The target is a bacterial protein containing a HicB-like antitoxin domain, and the sequence used here may cover just one domain.

Target sequence: MKFIYPAVFKKKTDGGYAAYFPDLEFCEASGETLDDAIDNANEAARTWITVELEEDEPILPHVSDPEDILLAEDELIRNISVNIRFYEGWDE

The site spans a helix and neighbouring loops, where aromatic and aliphatic side chains lie among many acidic ones. The binder is a nanobody.

Starting sequence: QLQLVESGGGLVQAGGSLRLSCTASGSTLRIGWFRQGPGKEREFVAYINVSGRGSYYADSVKGRFTISRDNAKNTLYLQMNSLKSEDTAVYYCAASIKSPSYNLVWGKGTRVTVSS

Backbone model:
């Protein structure tokens, strides 16, 4: 099953990137390049969603429209797509 | 109002250990730790889901820090081992409550100083 959440990337003063998800509390990542930060954000979101789906009553947040997210001048936004495989007994 | 109170901070030598606690005044959904080092922005450290079965850590603390919770006591813990000078920060407990809350409730923080 595919999940998509926007992530905001901010260039750090040391040359790397920090990432957070407006809709996923506690879900953050970073990387030495934008490509690394995107890959790490994908893994962070996959882990976040997997941890949430293990709950007895999972609560997946609403997905913000990227156009509604306020960005600073040093920020950019990307949709992060996560694929999670289900097995019998999981219900979405 | 939900209130979060951190404790357990202090001065510790590099390589040492500390255990932080965060006591909540009521039930929480997701709960975790952030930290803010001198002159730096606040950064994520770890979170744990409501059941306590799933957790996630920032890369900088993986293998050294362990998050846990005791739901009967409404208490969150952070066991910090193999501490480094770069772990020096104010550590904040933060929690989400019953949906549809999108904002975290924050504690006042507890200071951790790691010296050589």
């Amino acid at each position: 099953m595919k999940f998509i959440y926007p992530a905001v990337f901010k260039k750090k003063t040391d040359g790397g990137y920090a990432a957070y998800f407006p809709d996923l509390e506690f879900c953050e990542a970073s990387g030495e390049t934008l490509d690394d930060a995107i890959d790490n954000a994908n893994e962070a979101a996959r882990t976040w969603i997997t941890v949430e789906l293990e709950e007895d009553e999972p609560i997946l947040p609403h997905v913000s429209d990227p156009e509604d997210i306020l960005l600073a001048e040093d920020e950019l936004i990307r949709n992060i797509s996560v694929n999670i495989r289900f097995y019998e007994g999981w219900d979405e | 109002q939900l209130q979060l109170v951190e404790s357990g901070g202090g001065l510790v030598q590099a390589g040492g250990s500390l255990r932080l606690s965060c006591t909540a005044s009521g039930s929480t959904l997701r709960i975790g730790w952030f930290r803010q080092g001198p002159g730096k922005e606040r950064e994520f450290v770890a979170y744990i889901n409501v059941s306590g079965r799933g957790s996630y850590y920032a890369d900088s603390v993986k293998g050294r820090f362990t998050i846990s919770r005791d739901n009967a006591k409404n208490t969150l813990y952070l066991q910090m081992n193999s501490l480094k000078s770069e772990d020096t920060a104010v550590y904040y407990c933060a929690a989400s409550i019953k949906s549809p809350s999108y904002n975290l409730v924050w504690g006042k923080g507890t200071r951790v100083t790691v010296s050589s």

All structures and outcomes here come from computed predictions, and none from measured binding. Each trial makes substitutions in the parent, the best design so far.

Trial 1 changes G to A at position 32 and N to S at position 103. By the model, the variant is less likely to bind. A32 rests against target F26, which glycine only grazed, but S103 gives up a light contact with target E25, and binder L104 also leaves E25. The added methyl group apparently does not make up for those losses.

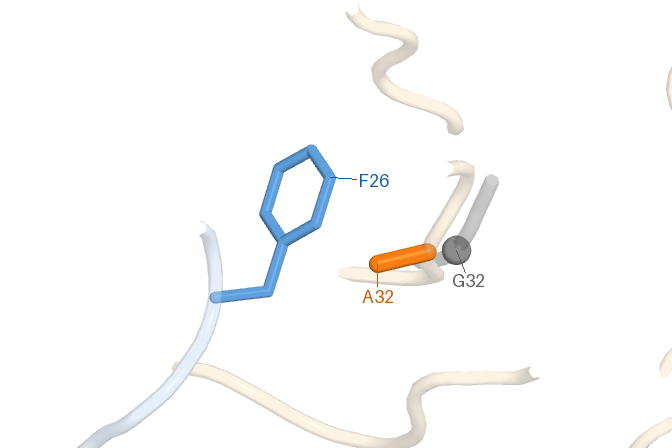
G to A at position 32 beside target F26, with the old side chain gray, the new one orange and target residues blue. Only one of the repeated predictions is pictured each time, with dashes for its possible hydrogen bonds; the text goes by what most predictions agree on, which may be fewer bonds.

Trial 2 substitutes R to L at position 53 and S to M at position 55, and predicted binding becomes less likely. R53 forms a salt bridge with target D56 and a hydrogen bond to the backbone of target E54, neither of which a leucine side chain can make. M55, like serine, only skims target V51. Binder N49 and S51 also lose hydrogen bonds, so the cost may be spread across the loop.

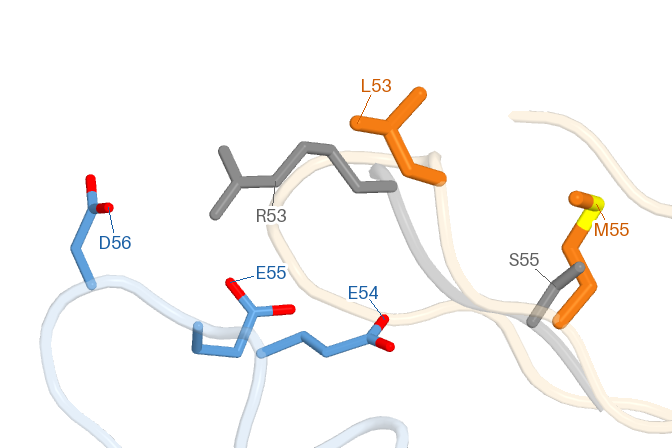
R to L at position 53 and S to M at position 55, with target E54, E55 and D56.

In trial 3, R to K at position 30 accompanies R to D at position 53. The model rates this design less likely to bind. K30 keeps arginine's packing against target F26 and W48 and its salt bridge with E52, but loses the bridge to E25. D53 drops out of contact, plausibly repelled by target D56, and binder Y47 and N49 loosen their hold on target V51. Either substitution could be responsible.

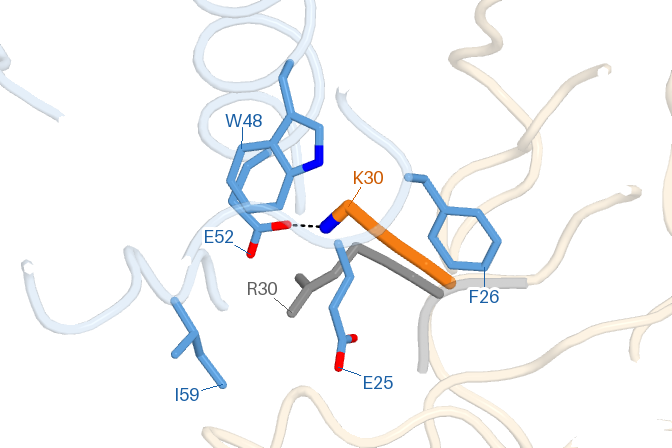
R to K at position 30 among target E25, F26, W48 and E52.

Trial 4 changes I to M at position 31 and P to G at position 100. The result is more likely to bind, by the model, and becomes the parent. Position 31 just brushes target F26 either way. Proline had no stable contact, whereas G100 forms a backbone-to-backbone hydrogen bond with target H62. Nearby, binder Y102 settles against target P22 and L24, and N103 gains a backbone hydrogen bond to target E25. Glycine's flexibility may let this loop fit more closely, although neither substitution is tested alone.

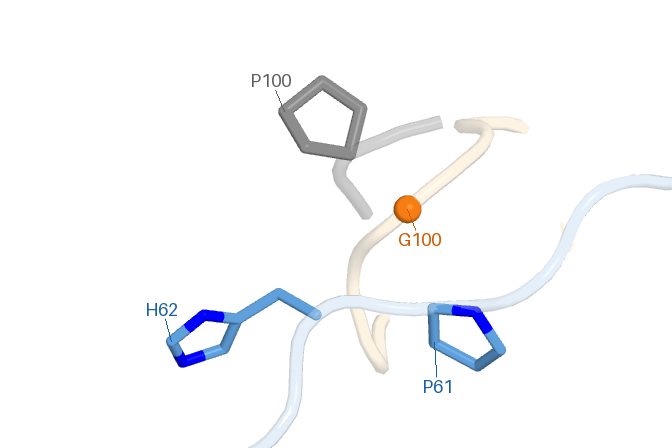
P to G at position 100 near target P61 and H62, with the old binder laid onto the new pose.

Trial 5 pairs R to Y at position 30 with M to Q at position 31. Binding is predicted to be far less likely. The model cannot place this variant reliably, so there are no new contacts to interpret. In the parent, R30 lies against target F26 and W48 while pairing with E25 and E52. Tyrosine cannot form those salt bridges, which is one possible cause.

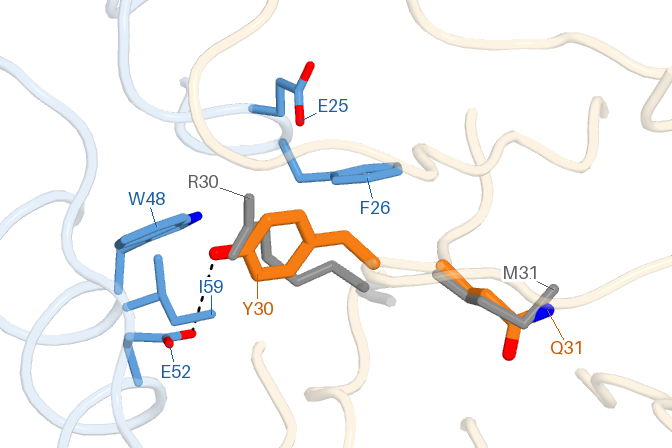
R to Y at position 30 and M to Q at position 31, with target E25, F26, W48 and E52.

Trial 6 introduces G to R at position 100 and Y to W at position 102, leaving the design less likely to bind in the model. The bond from position 100 to target H62 disappears. Where Y102 lay along target P22, D23, L24 and E25, the larger W102 reaches only P22, and binder N103 loses its backbone bond to E25. The extra bulk seems to unseat the loop.

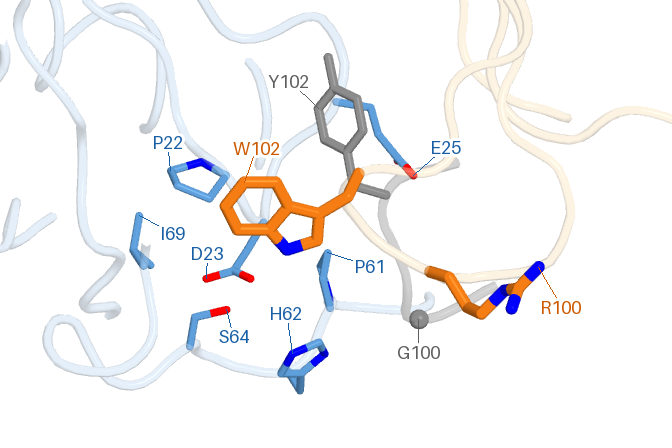
Y to W at position 102 and G to R at position 100, with target P22, D23, E25 and H62.

Trial 7 makes R to H at position 30 and V to K at position 50. By the model, this variant is less likely to bind than the parent. H30 still packs against target F26 and W48, but the salt bridges to E25 and E52 are gone, as suits a shorter, mostly neutral side chain. K50 retains the backbone hydrogen bond to target E55. The contacts point toward position 30 without isolating it.

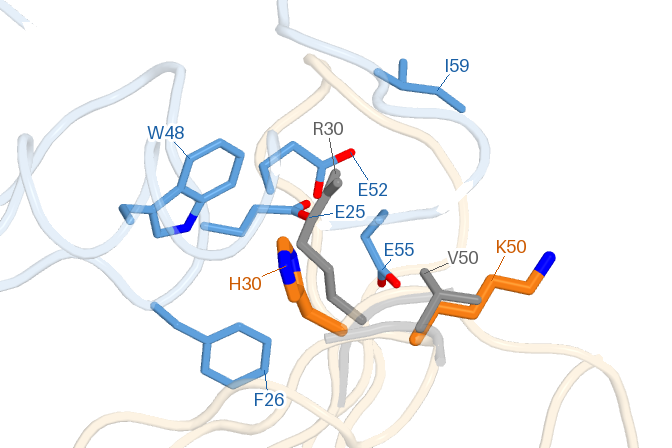
R to H at position 30 and V to K at position 50, with target E25, F26, W48, E52 and E55.

Trial 8 changes only N to Q at position 49, and the model finds binding far less likely. N49 hydrogen-bonds to the backbone of target V51. Glutamine, one methylene longer, bonds to target E52 instead. Binder V50 and S51 lose their backbone bonds to target E55, and R53 loses its bond to the backbone of target E54. Even a conservative substitution can apparently push a whole loop out of register.

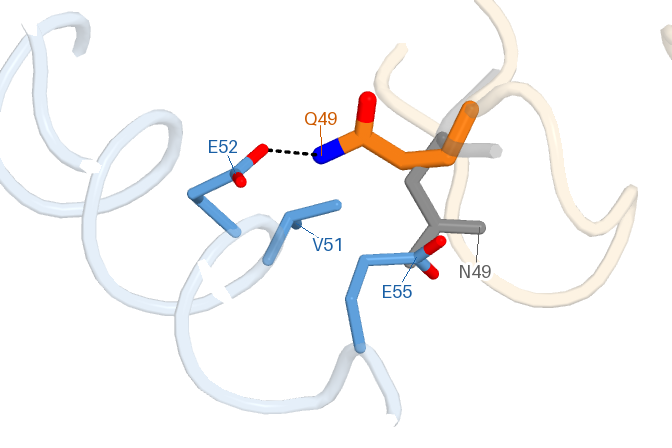
N to Q at position 49 beside target V51, E52 and E55.

In trial 9, the substitutions are A to F at position 95 and S to L at position 96. The design is predicted to be less likely to bind. F95 loses alanine's faint contact with target F26, and L96 replaces a hydrogen bond to target E25 with nonpolar packing, generally a poor trade beside a carboxylate. Binder Y102 also lifts away from target P22, D23 and L24.

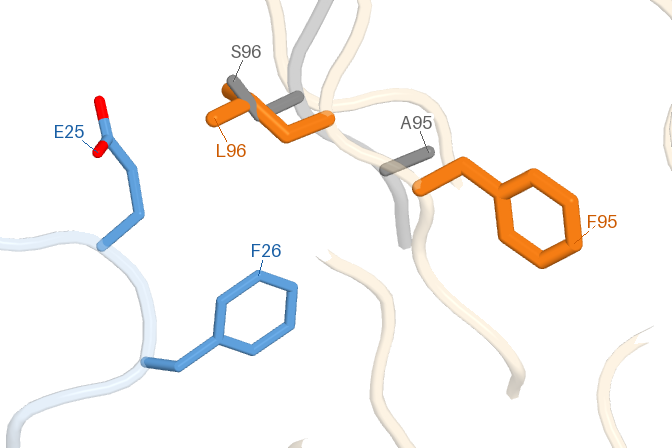
S to L at position 96 and A to F at position 95, with target E25 and F26.

Trial 10 changes V to R at position 50. The model judges this variant more likely to bind, making it the new parent. Valine offered only a backbone hydrogen bond to target E55. Arginine keeps it, adds a salt bridge with target E52, bonds to the backbone of E57 and packs against E55 and I59. Binder R30 also gains a bond to the backbone of target W48. A long, positive side chain appears well matched to this acidic patch.

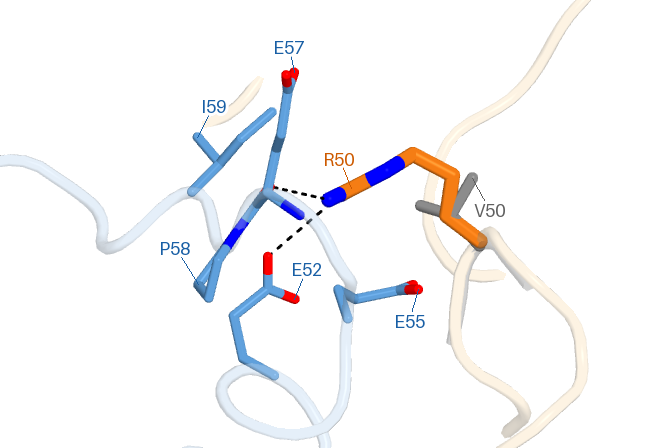
V to R at position 50 among target E52, E55, E57 and I59.

Trial 11 combines Y to R at position 47 with N to L at position 103, and modelled binding becomes far less likely. Y47 covers target F26, W48 and V51 and bonds to the W48 backbone. R47 still meets F26 and W48, but leaves V51 and bonds to the F26 backbone instead. L103 loses the backbone bond to target E25. A charge probably suits this hydrophobic patch poorly, though both substitutions may contribute.

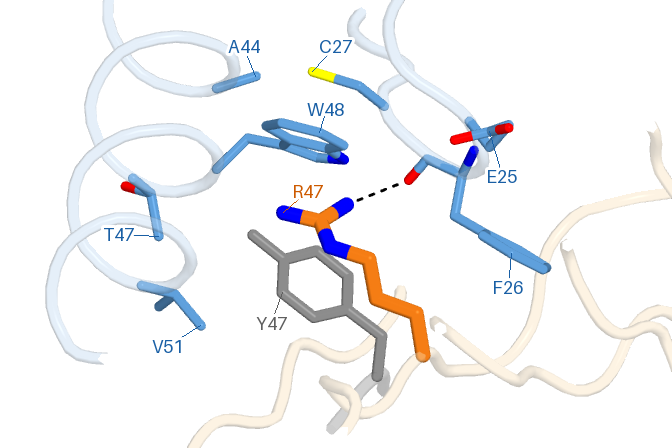
Y to R at position 47 facing target F26, W48 and V51.

Trial 12 substitutes R to E at position 53. By the model, the design is about as likely to bind as the parent, which is retained. E53 loses both the salt bridge to target D56 and the bond to the backbone of target E54. The contacts do not explain why this costs so little, but the result suggests that R53 is dispensable in this parent.

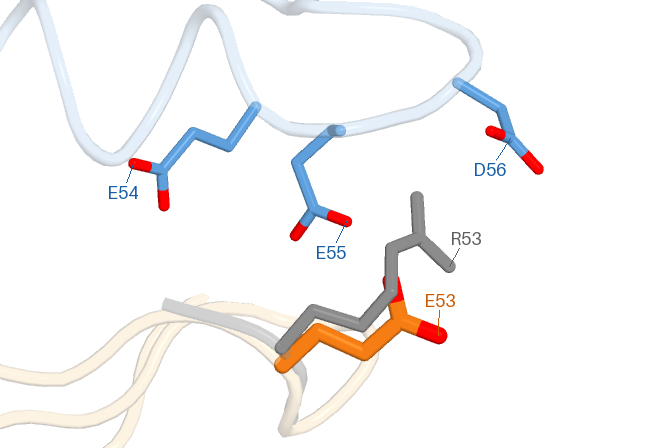
R to E at position 53 near target E54, E55 and D56.

Trial 13 brings together A to W at position 94 and Y to K at position 102. The variant is far less likely to bind, according to the model. W94 keeps alanine's contact with target F26 and adds E25. K102, however, abandons tyrosine's packing against target P22, L24 and E25 and its bond to the F26 backbone, and binder N103 loses its bond to E25. Removing the ring may be the main cost, though crowding by tryptophan cannot be excluded.

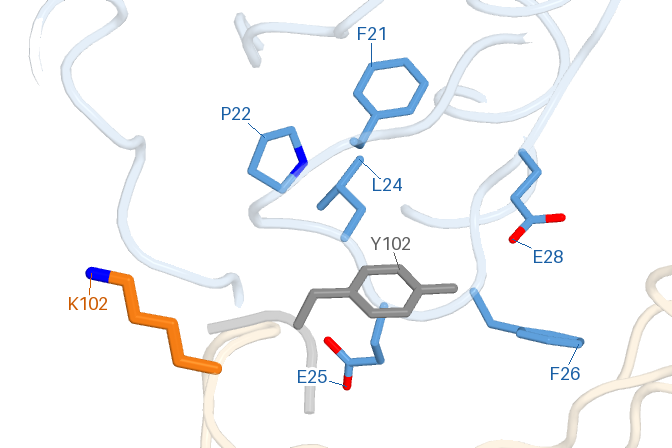
Y to K at position 102 alongside target P22, L24, E25 and F26.

Trial 14 changes N to Y at position 49, which makes binding far less likely in the model. Like glutamine, tyrosine bonds to target E52 in place of the V51 backbone. Again binder positions 50 and 51 lose their backbone bonds to target E55. The same pattern from two different, longer side chains suggests that space here is limited.

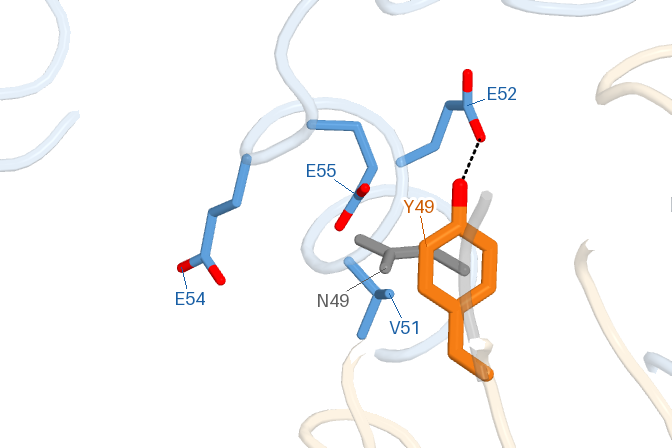
N to Y at position 49 beside target V51, E52, E54 and E55.

Trial 15 makes Y to R at position 47 together with R to K at position 53. The model rates the design far less likely to bind. K53 preserves the salt bridge with target D56, though not the bond to E54. R47 again leaves target V51, and binder N49 loses its bond to that residue's backbone. Since position 53 tolerates even charge reversal in this parent, replacing Y47 is the probable cause.

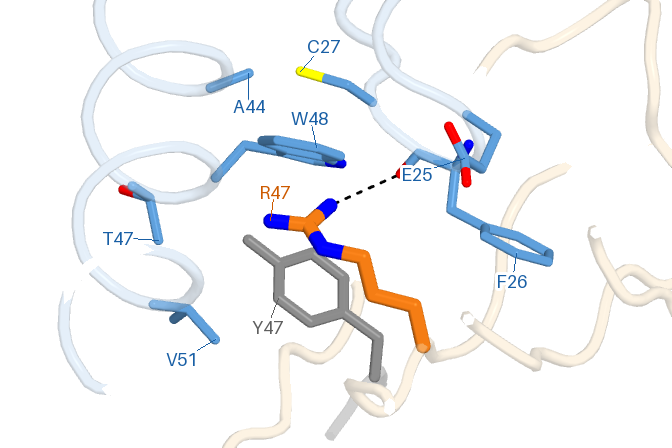
Y to R at position 47 with target F26, T47, W48 and V51.

In trial 16, G to F at position 54 comes with G to A at position 100. Predicted binding is far less likely. F54 presses against target V51, which glycine only grazed, while binder Y47 loses its packing there and N49 its hydrogen bond. A100 loses glycine's light contacts with target D23 and P61. The new ring may displace more useful partners, or alanine may restrict its own loop.

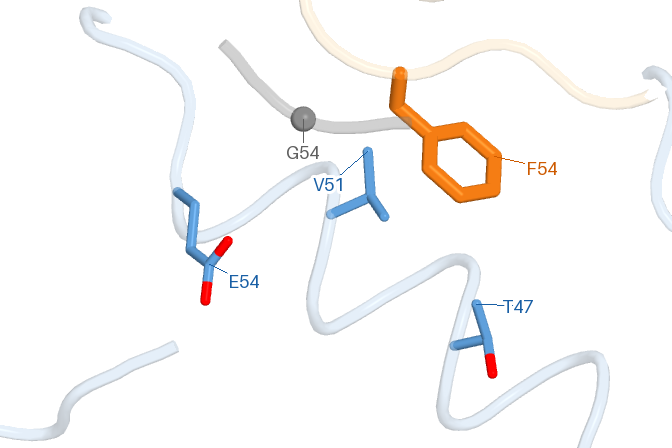
G to F at position 54 near target T47, V51 and E54.

Trial 17 changes N to D at position 103. The modelled likelihood of binding is essentially unchanged, and the parent stays. D103 loses the backbone bond to target E25, but binder S96 now packs against E25, and Y102 gains contact with target Y20 and F26. These shifts may offset one another.

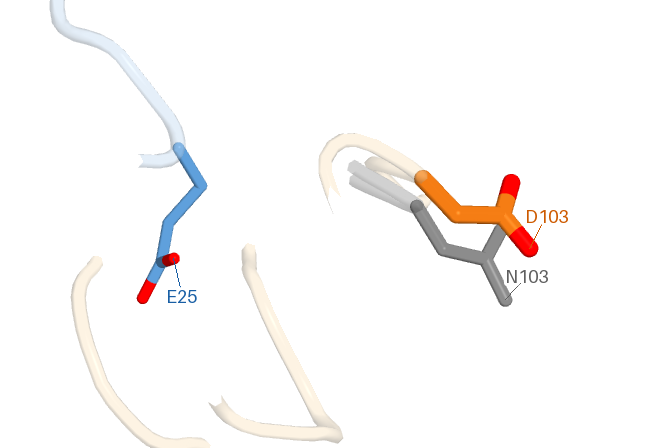
N to D at position 103 beside target E25.

Trial 18 substitutes N to S at position 49 and S to G at position 99. By the model, the variant is more likely to bind, and both substitutions are kept. S49 hydrogen-bonds to target E55 instead of the V51 backbone, although binder R50 loses its backbone bond to E55. G99 only brushes target I59, but neighbouring G100 regains its bond with target H62, and Y102 returns to target D23. A smaller side chain at 49 and a more flexible loop at 99 could both help.

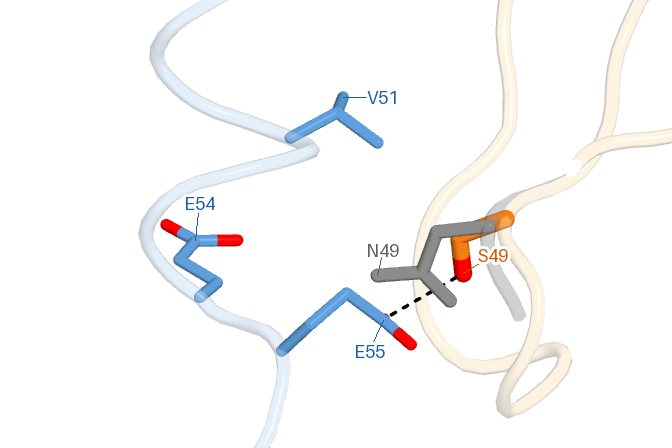
N to S at position 49 with target V51, E54 and E55.

The design from trial 18 is the best overall, carrying M31, S49, R50, G99 and G100. Its interface is confidently modelled, and it is predicted to be far more likely to bind than the start.

Final sequence: QLQLVESGGGLVQAGGSLRLSCTASGSTLRMGWFRQGPGKEREFVAYISRSGRGSYYADSVKGRFTISRDNAKNTLYLQMNSLKSEDTAVYYCAASIKGGSYNLVWGKGTRVTVSS

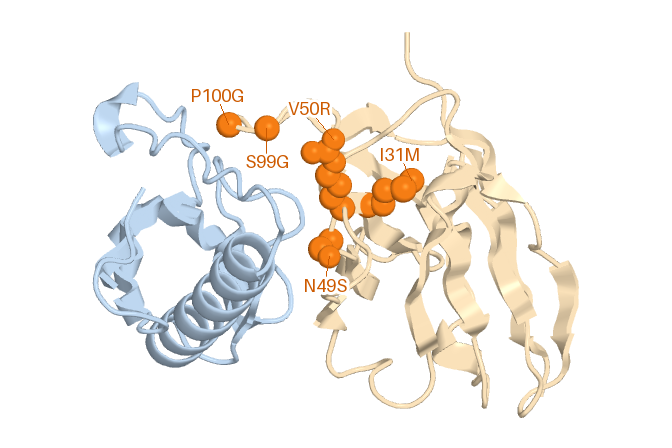
The final complex, with the target pale blue, the binder pale orange and side chains that differ from the start as orange spheres.

The predictions favor a binder that covers the hydrophobic patch of target F26, W48 and V51 while offering polar partners to the surrounding acids. Binder Y47 spans that patch with an aromatic ring, supported around target F26 by binder F34, F44, A94 and L104. Arginine suits position 30, where it combines packing with a salt bridge to target E52. It is also favored over valine at 50, although its contacts there are not prominent in the final model.

Elsewhere, the predictions favor small polar side chains at binder positions 49, 51 and 96, bonding to target E55 and E25. Glycines at 99 and 100 accompany a loop that reaches target H62 and lays binder Y102 along target P22 through E25. Positions 53 and 103 make contacts, yet each tolerates an acidic replacement. The clearest things to avoid, by the model, are a longer side chain at 49 and arginine at 47. Paired substitutions also argue against replacing R30 or Y102, or adding bulk at 54, 94 to 96 or 100.